Reading an antibody interface on arsenate reductase

An aspartate in a surface loop, reached by every heavy-chain CDR of the starting antibody Fv, is the most distinctive residue of this site on a Rhodobacterales arsenate reductase.

Target: MLIYGLKNCDTCRKAMRSLPDAKLIDVRADGVPVDVMGQAFNTFGDALVNKRSTTWRALTESQRAEDTLELLSEHPALMKRPLIACNDKVFLGWNNEIEADIKALS

Starting design: VH: EVQLVESGGDLVKPGGSLKLSCAASRFTLSKRGMSWVRQTPDKRLEWVATIYSRIGLIYYPDSVKGRFTISRDNAKNTLYLQMSSLRSEDTAMYYCARSRHSAFYYWGQGTSVTVSS VL: DVVMTQTPLSLPVSLGDQASISCRSSQSLVKGEGITQLHWYLQKPGQSPKVLMYKVSNRASGVSDRFSGSGSGTDFTLKISRVEAEDLGVYFCSQSSNPPYTFGAGTKLELK

All structures here are computed, and the effect of each replacement is inferred from those models rather than measured. Antibody residues carry HC (heavy chain) or LC (light chain), and all others belong to the target. Numbering runs sequentially along each chain. Each candidate is made from, and compared with, the current lead, initially the starting design.

Candidate 1. LC I35, in CDR-L1, hydrogen-bonds through its backbone to D46. Is LC I35M expected to favour or disfavour binding? Prediction: It does neither, and the current lead stays. Methionine keeps the bond and adds packing against D46, while CDR-H2 loses some contact with E70 and E74. A backbone bond probably asks little of the side chain.

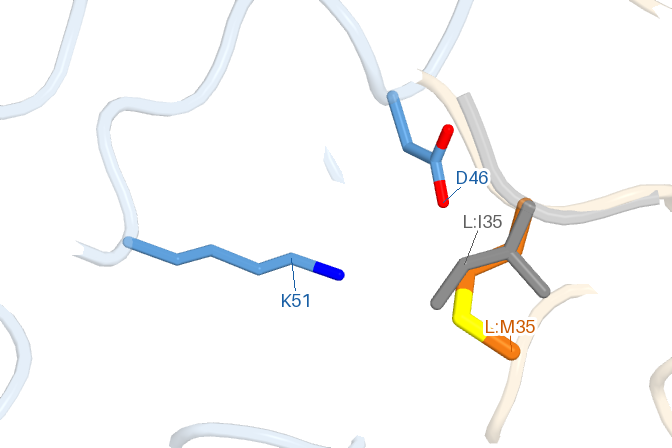
LC I35M near target D46 and K51, with the old side chain gray, the new one orange and target residues blue. These views use one predicted model apiece and draw its polar contacts as dashes; the discussion ignores those that don't recur across predictions.

Candidate 2. HC H101, in CDR-H3, lies against A65 and bonds with it backbone to backbone. LC E33 forms a salt bridge with K80, and LC I35 bonds to D46. Would HC H101N + LC E33D + LC I35V tighten or loosen the modelled grip? Prediction: Tighten it, so all three replacements are carried forward. The smaller side chains preserve the same interactions. The contacts do not explain the gain, and no single replacement can claim it.

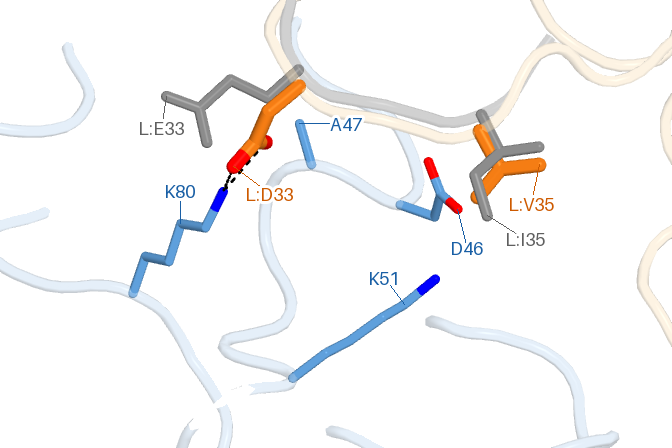
LC E33D + LC I35V near target D46, A47, K51 and K80.

Candidate 3. HC G56, in CDR-H2, has no steady contact with the target. Should the HC G56N candidate be expected to bind more or less avidly than the current lead? Prediction: About equally avidly, and it is not kept. Asparagine only grazes V34, while HC I55 lets go of E70 and S73. The added side chain seems to find little to hold.

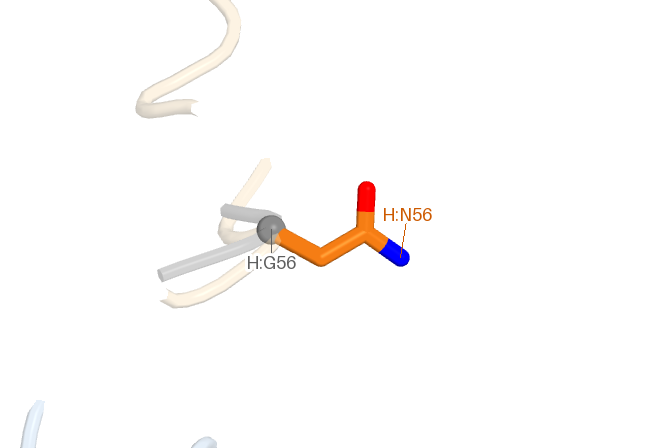
HC G56N, with no target residue close enough to be drawn.

Candidate 4. HC Y52, in CDR-H2, rests against D67, L69 and E70. Does the model have HC Y52H favouring or disfavouring binding? Prediction: It disfavours binding. Histidine retains only L69. HC S102 gains a backbone bond to D67, but HC G33 and HC I55 lose theirs to D67 and E70. The smaller ring probably cannot span this patch.

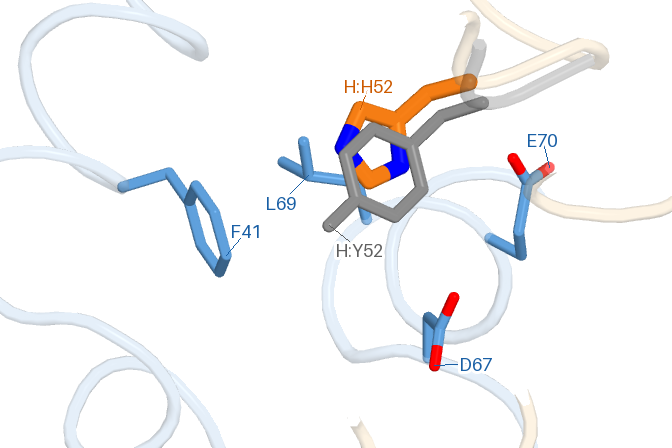
HC Y52H near target F41, D67, L69 and E70.

Candidate 5. HC S99, in CDR-H3, hydrogen-bonds to D67. Would HC S99R tighten or loosen the predicted grip? Prediction: Loosen it. Arginine does form a salt bridge with D67 and packs against it, but HC G33 loses its bond to that aspartate and HC I55 slips from L69 and E70. The charge suits the site, yet the bulk may displace neighbouring loops.

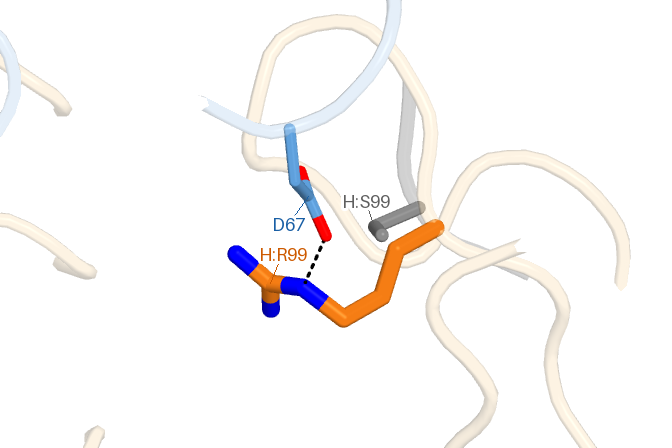
HC S99R beside target D67.

Candidate 6. HC I55 contacts M37, L69 and S73 and bonds through its backbone to E70. HC L57 covers V34, G38 and L69, and HC N101 holds A65. Is HC I55F + HC L57V + HC N101L predicted to bind more or less avidly? Prediction: Far less avidly. HC F55 reaches L72 but lacks the E70 bond, HC V57 misses V34, and HC L101 keeps A65. HC Y52 and HC Y59 now meet F41 while losing contacts with E70 and N42, respectively. Reshaping CDR-H2 may spoil its fit, though the three effects cannot be separated.

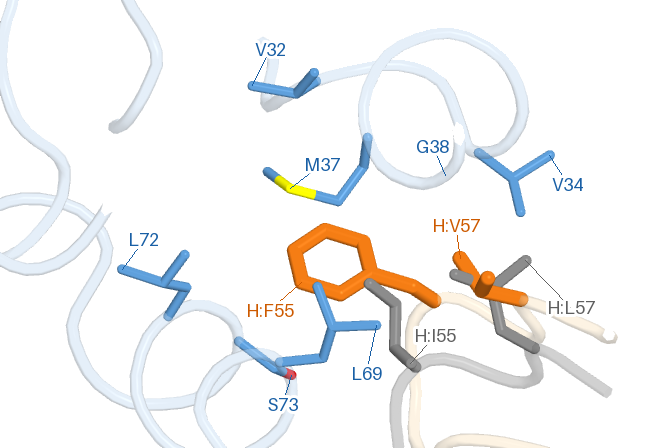
HC I55F + HC L57V near target V34, M37, G38, L69, L72 and S73.

Candidate 7. LC P99, in CDR-L3, just brushes N42. Is LC P99L computed to favour or disfavour binding? Prediction: It favours binding and joins the current lead. Leucine packs against F41, and its backbone hydrogen-bonds to N42. It plausibly supplies a nonpolar partner for the aromatic ring, along with the backbone NH that proline lacks. These gains appear to outweigh the loss of HC I55's bond to E70 and HC Y59's packing against N42.

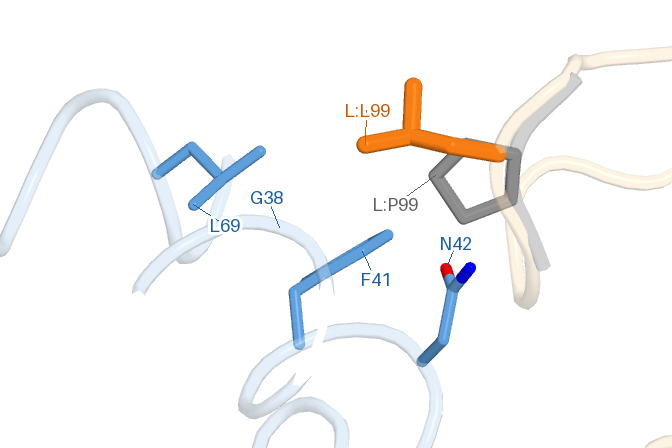
LC P99L near target G38, F41, N42 and L69, with the old binder laid onto the new pose.

Candidate 8. With LC L99 in place, HC Y52 still lies across D67, L69 and E70. Would HC Y52H now tighten or loosen the modelled grip? Prediction: Loosen it. Histidine again reaches only L69, and HC Y59 loses its own contact there, although HC R54 gains a salt bridge with E70. The same result in two backgrounds suggests that tyrosine's reach matters.

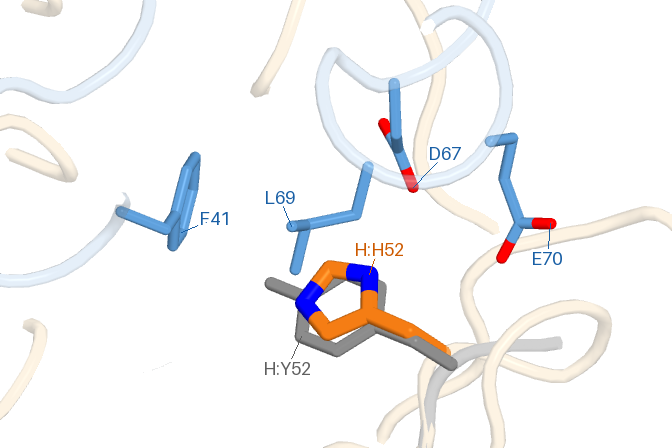
HC Y52H near target F41, D67, L69 and E70, with the old binder laid onto the new pose.

Candidate 9. HC S53 hydrogen-bonds to E70, HC R54 bonds to the V32 backbone and leans on S73, and LC D33 now only skims A47. Is HC S53R + HC R54F + LC D33V expected to bind more or less avidly? Prediction: Far less avidly. HC R53 forms salt bridges with E66 and E74 but gives up serine's bonds to E70. HC F54 lies on S73 and E74, LC V33 finds no steady partner, and CDR-H3 loses bonds to D67 and A65. Two bulky neighbours may crowd the CDR-H2 turn, though neither is tested alone.

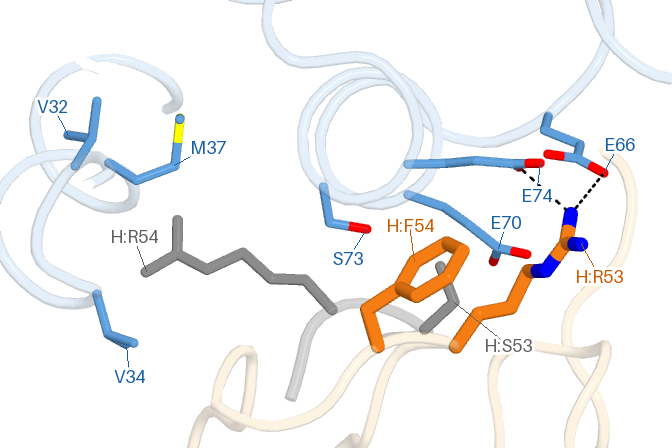
HC S53R + HC R54F near target V32, E66, E70, S73 and E74.

Candidate 10. HC R32, in CDR-H1, pairs with E66. HC Y59 bonds to the V34 and G38 backbones and packs against both residues and L69, while LC L99 holds F41 and N42. Would HC R32K + HC Y59I + LC L99D favour or disfavour predicted binding? Prediction: It disfavours binding. Lysine preserves the salt bridge, but HC I59 loses all steady contact and LC D99 merely grazes N42. Either loss could account for the decline.

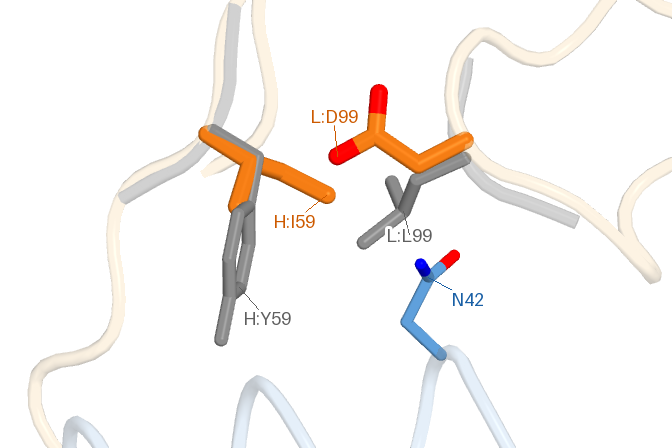
HC Y59I + LC L99D near target N42, with the old binder laid onto the new pose.

Candidate 11. HC R54 bonds to the V32 backbone and rests on S73. Would HC R54G tighten or loosen the computed grip? Prediction: Tighten it, making this the current lead. Glycine's backbone bonds to E74, the backbones of HC S53 and HC I55 engage S73, and HC Y52 gains a hydrogen bond to D67. CDR-H3 gives up the bonds from HC S99 to D67 and HC N101 to A65. Removing the side chain probably lets CDR-H2 settle against the end of the target helix.

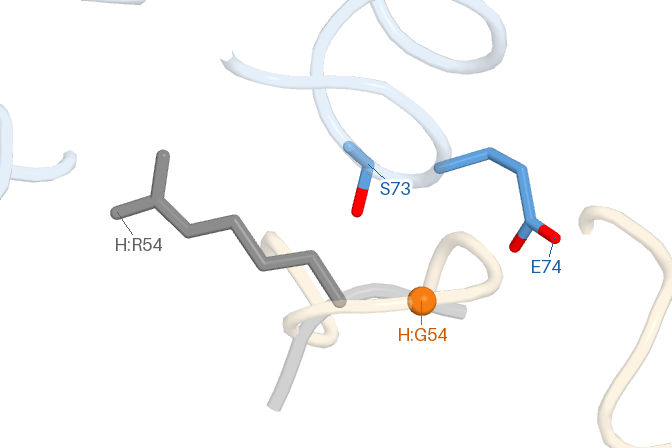
HC R54G near target S73 and E74, with the old binder laid onto the new pose.

Candidate 12. LC K31 bonds to the N42 backbone and packs against N42 and G45. LC V35 lightly touches D46, as LC S97 does F41 and N42. Is LC K31N + LC V35E + LC S97L modelled as binding more or less avidly? Prediction: Less avidly. LC N31 contacts D46 instead, LC E35 has no steady partner, and LC L97 only brushes F41. Trading a lysine away and adding a glutamate near acidic D46 may be costly, but the replacements are not isolated.

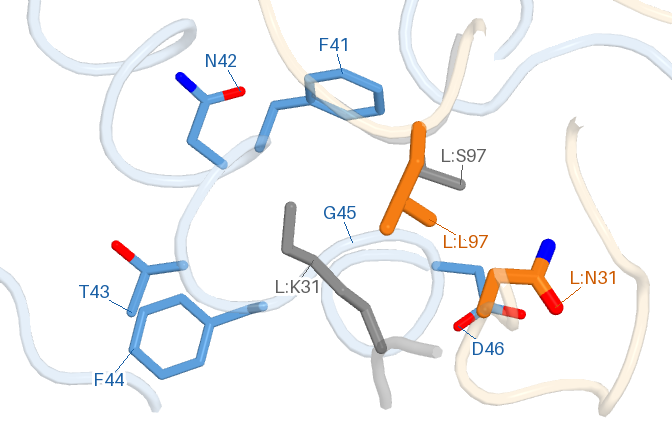
LC K31N + LC S97L near target F41, N42, G45 and D46.

Candidate 13. LC Y101, in CDR-L3, sits in light contact with F41, D67 and L69. Is LC Y101E expected to favour or disfavour binding? Prediction: It disfavours binding. Glutamate makes no steady contact. Amid other rearrangements, HC Y52 and HC N101 lose bonds to D67 and E66, and HC K65 loses its salt bridge with D35. An acid probably suits neither the nonpolar pair nor the nearby aspartate.

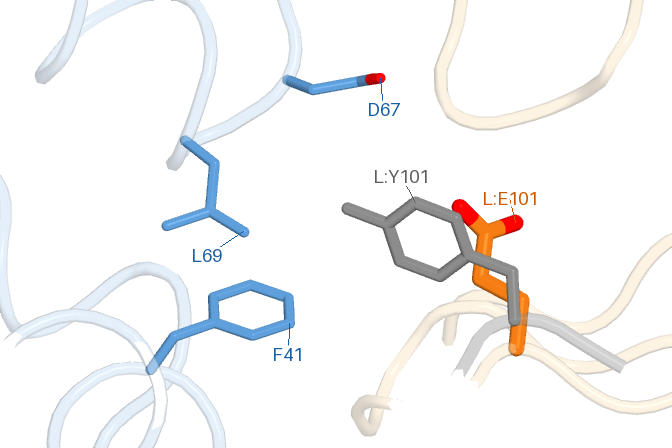
LC Y101E near target F41, D67 and L69.

Candidate 14. LC L99 now nestles against both F41 and L69, with its backbone bonded to N42. Would LC L99R tighten or loosen the predicted grip? Prediction: Loosen it greatly. Arginine keeps F41 and the N42 bond but exchanges L69 for G38, and HC S102 loses its bond to the D67 backbone. The N42 bond is evidently not enough, and a charged group likely fits this nonpolar patch poorly.

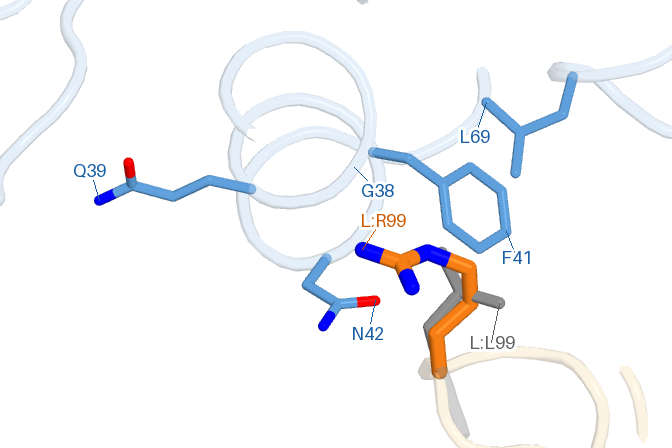
LC L99R near target G38, Q39, F41, N42 and L69.

Candidate 15. HC G33 just reaches E70. The backbones of HC G56 and HC L57 bond to S73, which the leucine also packs against. Is HC G33L + HC G56L + HC L57G predicted to bind more or less avidly? Prediction: Far less avidly. HC L33 packs against D67 and E70, but HC L56 only skims V32 and V34, and HC G57 loses steady contact. HC I55 and HC Y59 release P76 and G38. Undoing the hold on S73 is a plausible cause, though no one replacement can be blamed.

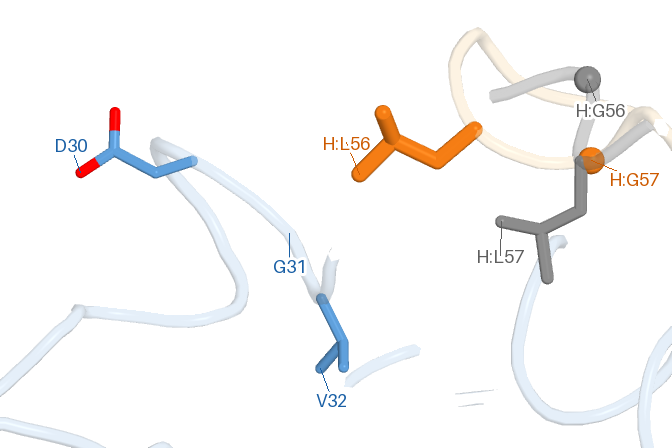
HC G56L + HC L57G near target D30, G31 and V32, with the old binder laid onto the new pose.

Candidate 16. HC R32 now only brushes E70, HC G54 bonds to E74, and LC L99 contacts F41, L69 and N42. Would HC R32Y + HC G54K + LC L99I favour or disfavour modelled binding? Prediction: It disfavours binding. HC Y32 remains peripheral. HC K54 packs against S73 and E74 and bonds to S73, but HC S53 and HC I55 lose their backbone bonds there. LC I99 keeps F41 and N42 but misses L69. Either the restored bulk in CDR-H2 or isoleucine's different branching could be responsible.

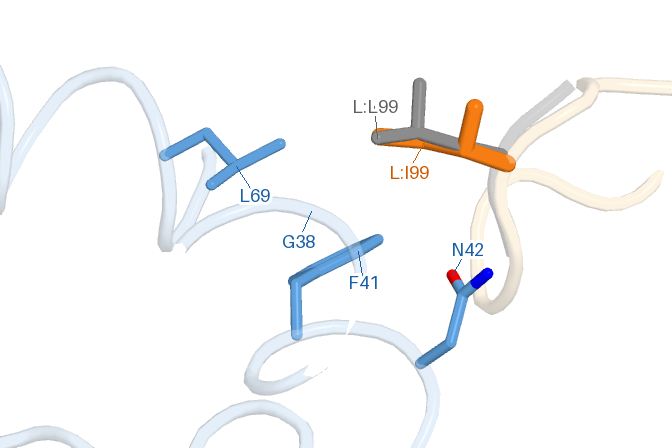
LC L99I near target G38, F41, N42 and L69.

Candidate 17. HC S102, in CDR-H3, rests against D67 and hydrogen-bonds to its backbone. Would HC S102D tighten or loosen the computed grip? Prediction: Loosen it. The new aspartate still contacts D67 but brings like charges close together. HC Y52, HC N101 and LC K55 lose bonds to D67, E66 and A65, respectively. Repulsion probably unsettles the hold on this whole stretch.

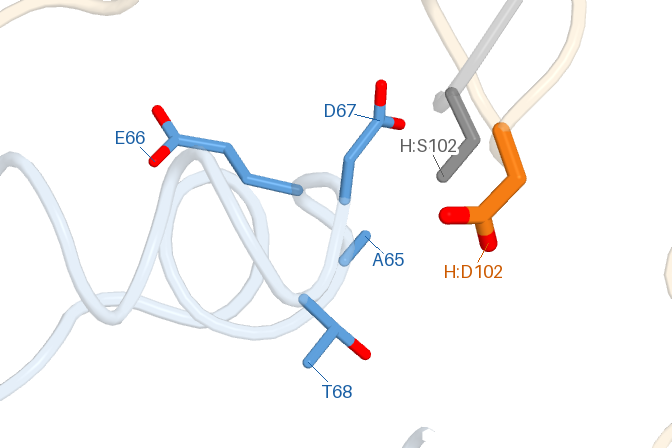
HC S102D near target A65, E66, D67 and T68.

Candidate 18. LC G32, in CDR-L1, makes glancing contact with F44 and A47. Is the LC G32Y candidate expected to bind more or less avidly? Prediction: About equally avidly, so the current lead stays. Tyrosine packs against both residues with no change in contacts elsewhere. This edge seems to have room for a ring without rewarding it.

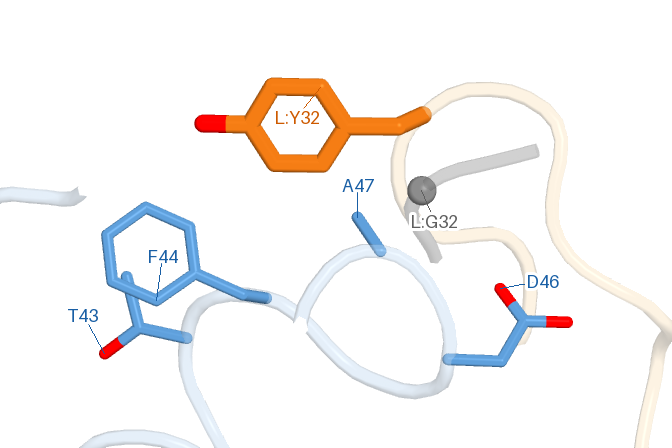
LC G32Y near target T43, F44, D46 and A47.

The best design overall is candidate 11, which carries HC R54G + HC H101N + LC E33D + LC I35V + LC P99L. It is predicted to bind far better than the start, with a confidently modelled interface.

Final design: VH: EVQLVESGGDLVKPGGSLKLSCAASRFTLSKRGMSWVRQTPDKRLEWVATIYSGIGLIYYPDSVKGRFTISRDNAKNTLYLQMSSLRSEDTAMYYCARSRNSAFYYWGQGTSVTVSS VL: DVVMTQTPLSLPVSLGDQASISCRSSQSLVKGDGVTQLHWYLQKPGQSPKVLMYKVSNRASGVSDRFSGSGSGTDFTLKISRVEAEDLGVYFCSQSSNLPYTFGAGTKLELK

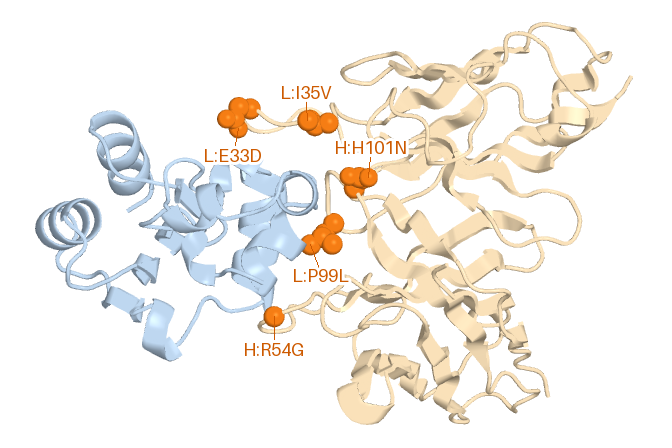
The whole final complex, with the target pale blue, the binder pale orange and side chains that differ from the start shown as orange spheres.

On this target, the predictions favour a CDR-H2 that lies close against E70, S73 and E74, largely through backbone hydrogen bonds. Glycine at HC 54 appears to allow this, with serine at HC 53 and isoleucine and leucine at HC 55 and HC 57 completing the fit. Tyrosine at HC 52 spans D67, L69 and E70, and tyrosine at HC 59 reaches V34 and G38. The nonpolar patch of F41 and L69 prefers leucine at LC 99, with tyrosine nearby at LC 101, while LC K31 holds N42. Around D67, small neutral serines do better at HC 99 and HC 102 than the charged residues tried.

The predictions argue against acids beside D67, charges against F41 and L69, a smaller ring at HC 52, and bulk at the CDR-H2 turn. Although the site is acidic, arginines that add salt bridges appear in weaker candidates, and extra packing from CDR-L1 brings no clear gain. Close fit seems to count for more than added charge or size.